# A helical minibinder against a bacterial DUF4258 domain-containing protein

The starting design is an 85-residue minibinder that lays its helices 1 and 4 against a bacterial DUF4258 domain-containing protein. Every structure and outcome here is a computed prediction, with no measurement of binding behind it.

Target sequence: MKITFSRHAKRRGKLYKISEEAVKNILERKNLSQGNHEIIEDIEGFKYPLKIVISVEKDIITVITNYPLKKGRKK

Starting design: SPEVRERIEDYVELFLLILRTAGLPDAVSKRELMDAYRRGGAKAAIRVGRRVIRRYYDSLSRVARNALQEALDRIEEIAEEAANQ

In silico complex, binder last:
């Protein structure tokens, strides 16, 4: 299973200081079917849960976007 | 402003990525969305995007529909922020 990050996901991760490794660890724990998924998970170091939107196609997971679920989002 | 356009274009690209991963890479082009933005601003681009969601509603999963709508909401928010400056 290969995990890739879209350009948007990388930019949001940089903005919100979300570790790509933390996202990979979350995804590796999940039993994910083909298609689009929305995953909401608490991670160490964040006050709010993280929302991760992904696409699974064969053995590739694409992280489409990711951001903390908090009131008001700046970008 | 170039900064506002760039931020909006980023969410246009996100909208297109979601469509591609949902199996609908030809539902709308970037040119169509950006042409709408150039001619009628964020509202025009959002109208095009909403029409796409409506047209392909039965082909889209709930997750994909939600993500597409959120991208359009971000375009609207960016435009509203710019108008208040």
């Amino acid at each position: 299973m290969k995990i890739t990050f879209s350009r948007h996901a990388k930019r949001r991760g940089k903005l919100y200081k979300i570790s790509e490794e933390a996202v990979k660890n979350i995804l590796e724990r999940k039993n994910l079917s083909q298609g689009n998924h929305e995953i909401i998970e608490d991670i160490e170091g964040f006050k709010y849960p993280l929302k991760i939107v992904i696409s699974v196609e064969k053995d590739i997971i694409t992280v489409i976007t990711n951001y903390p679920l908090k009131k008001g989002r700046k970008k | 402003s170039p900064e506002v356009r760039e931020r909006i274009e980023d969410y246009v690209e996100l909208f297109l990525l979601i469509l591609r991963t949902a199996g609908l890479p030809d539902a709308v082009s970037k040119r169509e969305l950006m042409d709408a933005y150039r001619r009628g601003g964020a509202k025009a681009a959002i109208r095009v995007g909403r029409r796409v969601i409506r047209r392909y509603y039965d082909s889209l999963s709930r997750v994909a529909r939600n993500a597409l709508q959120e991208a359009l909401d971000r375009i609207e928010e960016i435009a509203e922020e710019a108008a208040n400056q």

The target offers a basic helix, bearing Arg7, His8, Arg11 and Arg12, beside several strands. On binder helix 1, Asp10 and Glu13 form salt bridges with target Arg11 and Arg7, while Leu14, Leu17 and Thr21 gather around target Ile64. On helix 4, Val63 lies along target residues Asn36 to Glu38, and Asn66 hydrogen-bonds to that glutamate. Each design is compared with the parent sequence, the best one so far.

1. Replacing threonine 21 with isoleucine, in helix 1, gives a much poorer predicted binder. Thr21 rests against target Ser55 and Ile64, whereas the variant has no reliably modelled placement. The lost hydroxyl or the added bulk may be responsible.

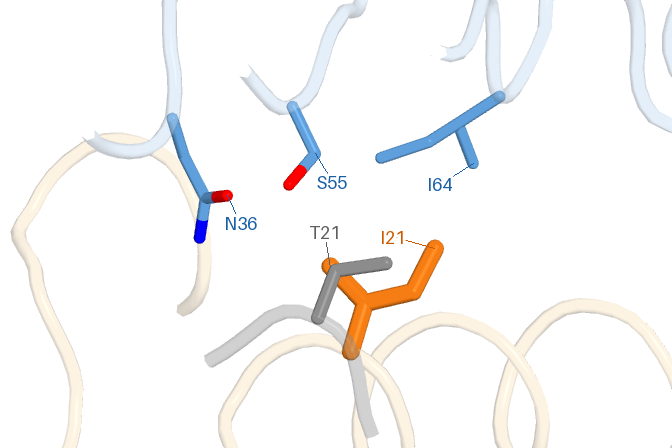
Threonine 21 to isoleucine near target Asn36, Ser55 and Ile64, with the old side chain gray, the new one orange and target residues blue. Each close-up shows one of several predicted models, with close polar atoms joined by dashes; only those that persist from model to model count as bonds in the text.

2. With arginine 7 to glutamate in helix 1 and valine 63 to threonine in helix 4, the design ranks far worse. The binder sits differently, and its position 7, previously without a consistent partner, meets target Arg7. Thr63 touches target Asn36, His37 and Glu38 just as valine does. This design cannot separate the two effects.

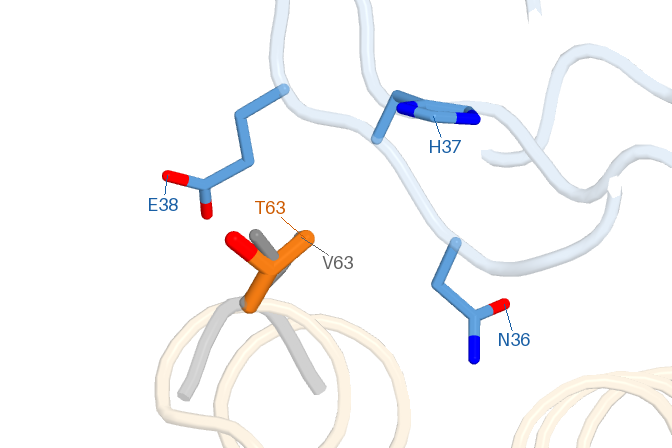
Valine 63 to threonine beside target Asn36, His37 and Glu38.

3. Changing aspartate 10 to lysine, in helix 1, makes the modelled interaction much weaker. Asp10 pairs with target Arg11, but with lysine no dependable arrangement emerges. The target's basic helix probably repels the new positive charge.

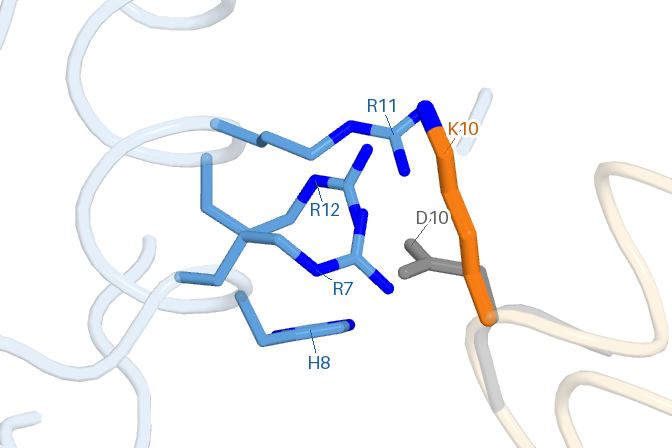
Aspartate 10 to lysine, overlaid on the parent's pose, with target Arg7, His8, Arg11 and Arg12.

4. Tyrosine 11 to valine, in helix 1, yields a better predicted binder and is carried forward. Tyrosine lies against target His8 and hydrogen-bonds to Arg12, while valine has no persistent contact here. The binder shifts: its Glu6 and Asp10 engage target Arg7, Glu13 lets go of it, and Leu14 reaches target Ser6. Removing the large ring may let the helix settle more favorably.

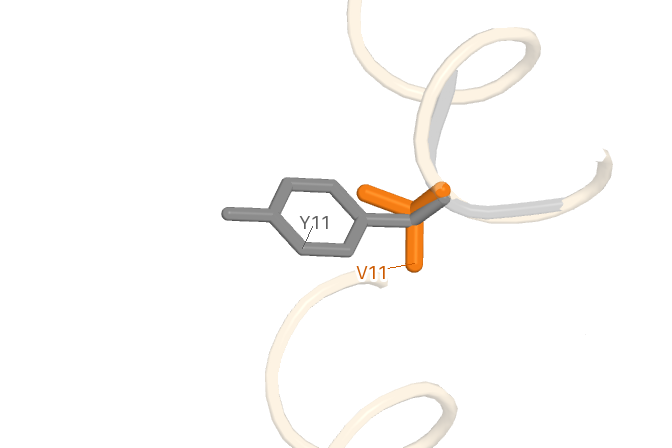
Tyrosine 11 to valine, with the old binder overlaid on the new pose and no target residue near enough to draw.

5. Alanine 67 to methionine and glutamate 70 to aspartate, both in helix 4, together rank better and enter the parent sequence. Alanine only grazes target Val53, whereas methionine reaches across Asn36, Glu38 and Val53. Position 70 trades bonds to target Lys51 and Tyr67 for a salt bridge with Lys75, though it lies near the like-charged Glu38. Neither replacement can be credited alone.

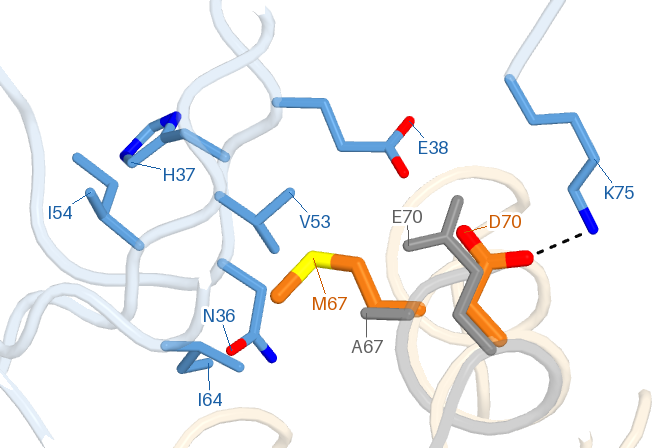
Alanine 67 to methionine and glutamate 70 to aspartate, with target residues including Asn36, Glu38, Val53 and Lys75.

6. After arginine 74 to glutamine, in helix 4, the design is expected to be a much weaker binder. Arg74 leans on target His8 close to the positive Arg12; glutamine hydrogen-bonds to Arg12 instead. Losing the His8 contact, along with the bridge from binder Glu6 to target Arg7, may outweigh the relief of repulsion.

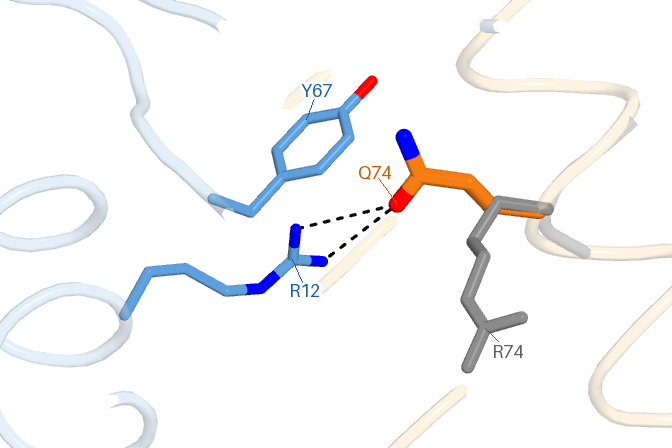
Arginine 74 to glutamine near target Arg12 and Tyr67, with the old binder overlaid on the new pose.

7. Arginine 7 to glutamate, now on its own, ranks far worse. An apparent repulsion from target Arg11 becomes a salt bridge, so the local contacts do not explain the result. Farther away, binder Thr21 and Met67 lose their packing against target Glu57 and Glu38, respectively.

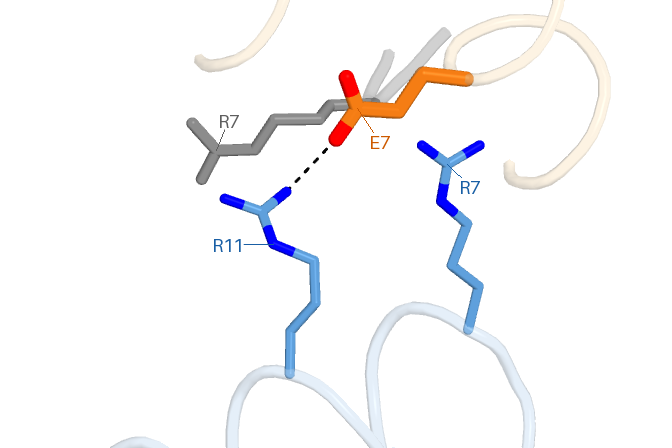
Binder arginine 7 to glutamate beside target Arg7 and Arg11.

8. The modelled interaction gets much weaker with arginine 20 to alanine, in helix 1. In the parent sequence, Arg20 forms a salt bridge with Glu57 on a target strand. The variant cannot be placed with any certainty, suggesting that this polar contact helps anchor the helix.

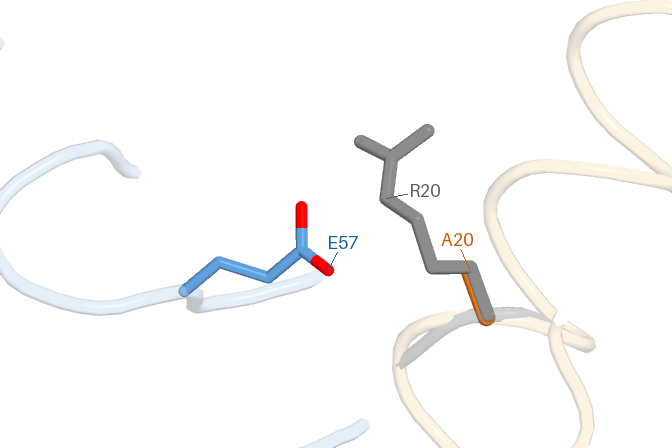
Arginine 20 to alanine, overlaid on the parent's pose, near target Glu57.

9. Methionine 67 to tyrosine produces a much poorer predicted binder. The ring keeps contact with target Glu38 and Val53, leaves Asn36, and adds hydrogen bonds to Glu38 and Lys51. However, the binder shifts and its Asn66 loses the bond to target Glu38. The rigid ring may be hard to accommodate.

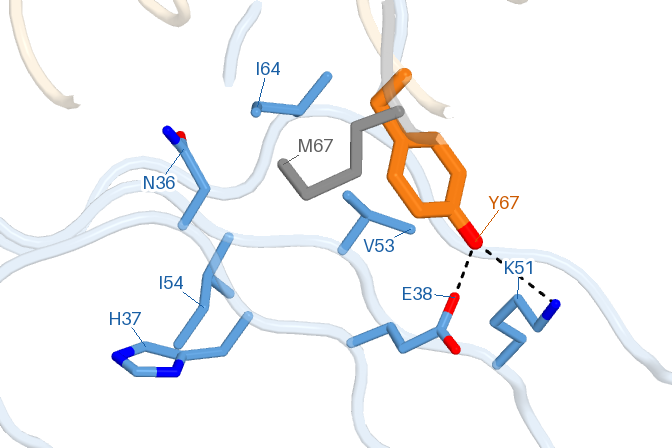
Methionine 67 to tyrosine among target residues including Asn36, Glu38, Lys51 and Val53.

10. With alanine 71 to methionine, in helix 4, the modelled interaction gets stronger, and this becomes the parent sequence. Alanine has no lasting contact, while methionine reaches target Ile64. Covering more of this nonpolar side chain plausibly outweighs the loss of the bridge between binder Asp70 and target Lys75.

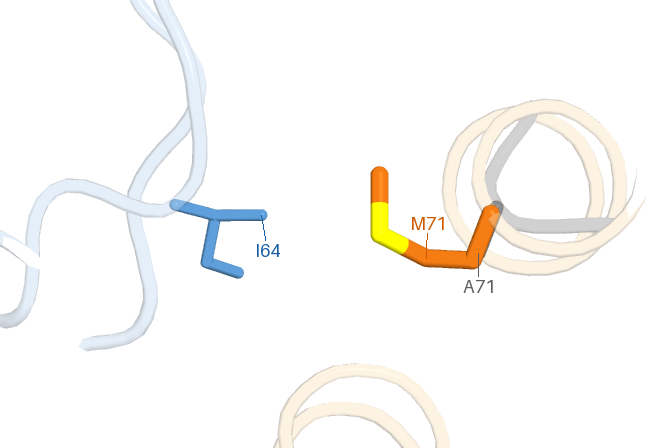
Alanine 71 to methionine beside target Ile64.

11. The design carrying aspartate 10 to tyrosine ranks worse. Asp10 now bridges both target Arg7 and Arg11. Tyrosine gives up these charge pairs but rests on target Ser6 and Arg7 and hydrogen-bonds to the latter's backbone, which seems to compensate only partly.

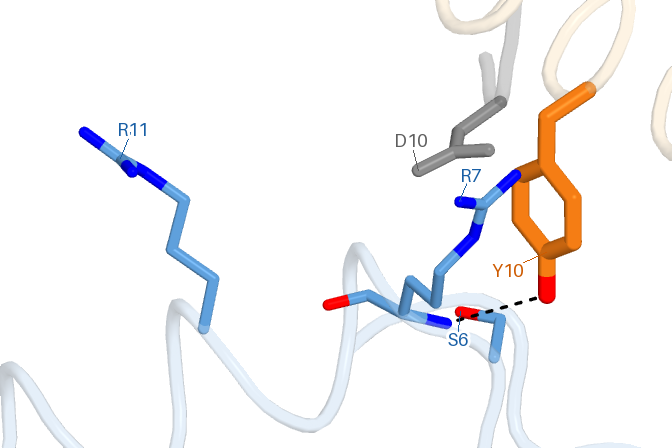
Aspartate 10 to tyrosine with target Ser6, Arg7 and Arg11.

12. Replacing methionine 67 with glutamine is expected to give a much weaker binder. Glutamine still touches target Val53 but exchanges packing against Asn36 and Glu38 for hydrogen bonds to Asn36 and the His37 backbone. Binder Ile18 and Thr21 meanwhile lose hydrogen bonds to target Asn36 and Glu57. As with tyrosine, new polar contacts here may disturb existing ones.

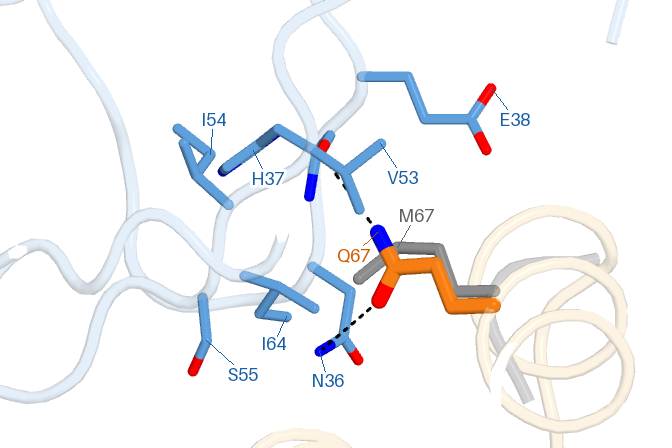
Methionine 67 to glutamine among target residues including Asn36, His37, Glu38 and Val53.

13. Arginine 20 to aspartate, combined with threonine 21 to isoleucine, ranks far worse. Both parent residues bond to target Glu57, and Thr21 also nestles against target Gly35, Asn36 and Ser55. The variant has no trustworthy placement. Aspartate could repel Glu57, but isoleucine alone is already damaging in design 1.

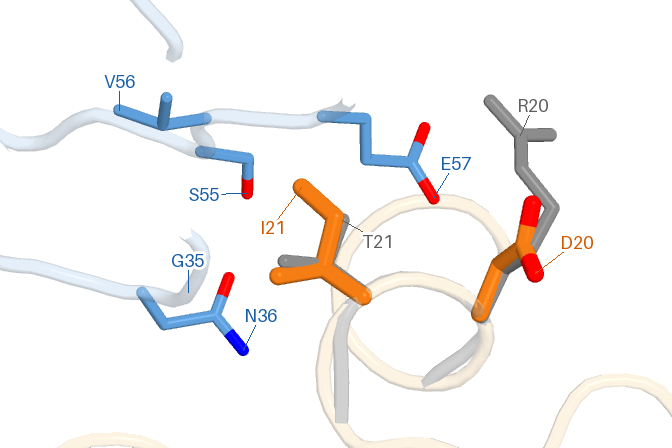
Arginine 20 to aspartate and threonine 21 to isoleucine, overlaid on the parent's pose, near target Gly35, Asn36, Ser55, Val56 and Glu57.

14. Glutamate 6 to aspartate with arginine 20 to histidine, both in helix 1, leaves the ranking about level, and the parent sequence stays. The shorter Asp6 loses the salt bridge to target Arg7, while His20 holds target Glu57 through a hydrogen bond in place of a salt bridge. A hydrogen-bond donor may therefore suffice at position 20.

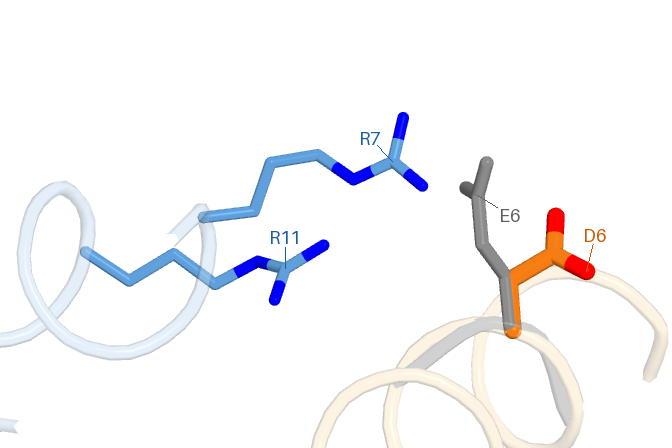
Glutamate 6 to aspartate near target Arg7 and Arg11.

15. Returning methionine 67 to alanine leaves the modelled interaction essentially unchanged, and methionine is retained. Contact with target Asn36, Glu38 and Val53 shrinks to a light brush with Val53, while binder Val63 regains target Asn36. Methionine's extra packing thus appears dispensable, at least with Met71 present.

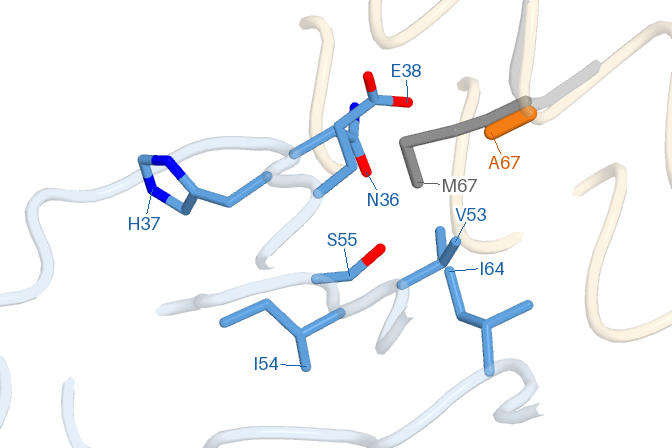
Methionine 67 to alanine among target residues including Asn36, Glu38, Val53 and Ile64.

16. Arginine 20 to phenylalanine makes a poorer predicted binder. The ring lies against target Glu57 but cannot form arginine's salt bridge, and binder Thr21 also loses its hold on that glutamate. Packing alone seems an incomplete substitute for a polar partner.

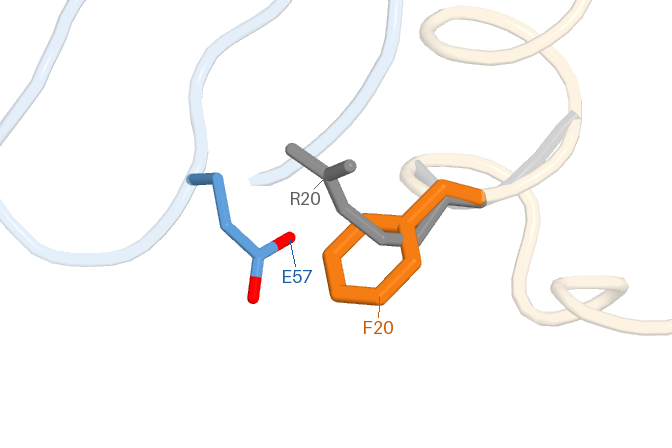
Arginine 20 to phenylalanine beside target Glu57.

The best overall is design 10, which combines tyrosine 11 to valine, alanine 67 to methionine, glutamate 70 to aspartate and alanine 71 to methionine. It ranks far better than the start, and its interface is predicted with confidence.

Final design: SPEVRERIEDVVELFLLILRTAGLPDAVSKRELMDAYRRGGAKAAIRVGRRVIRRYYDSLSRVARNMLQDMLDRIEEIAEEAANQ

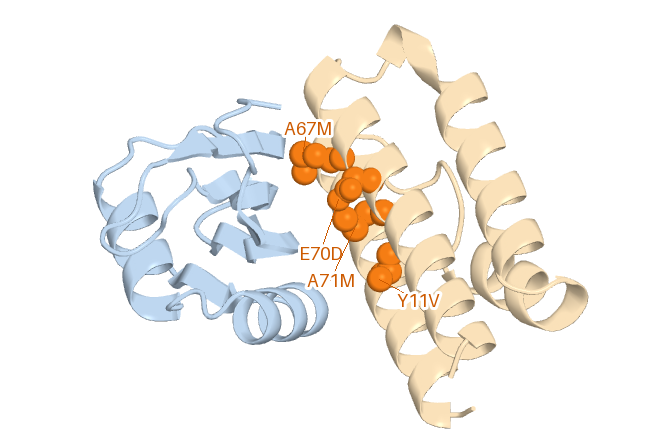
The final complex, with the target pale blue, the binder pale orange and side chains that differ from the start as orange spheres.

Against this target, the predictions favor a nonpolar center, with binder Leu14, Ile18 and Met71 covering target Ile64 and Leu17 alongside. Facing the basic helix, they favor aspartate at position 10, valine over tyrosine at 11, and the arginines at 7 and 74 despite nearby positive charges. Near target Glu57, they favor threonine at 21 and a hydrogen-bond donor at 20, either arginine or possibly histidine. Position 67 accepts methionine or alanine.

The predictions disfavor lysine or tyrosine at 10, alanine or phenylalanine at 20, and isoleucine at 21. They also disfavor glutamate at 7, tyrosine or glutamine at 67, and glutamine at 74, each of which gains a polar bond locally while contacts are lost elsewhere.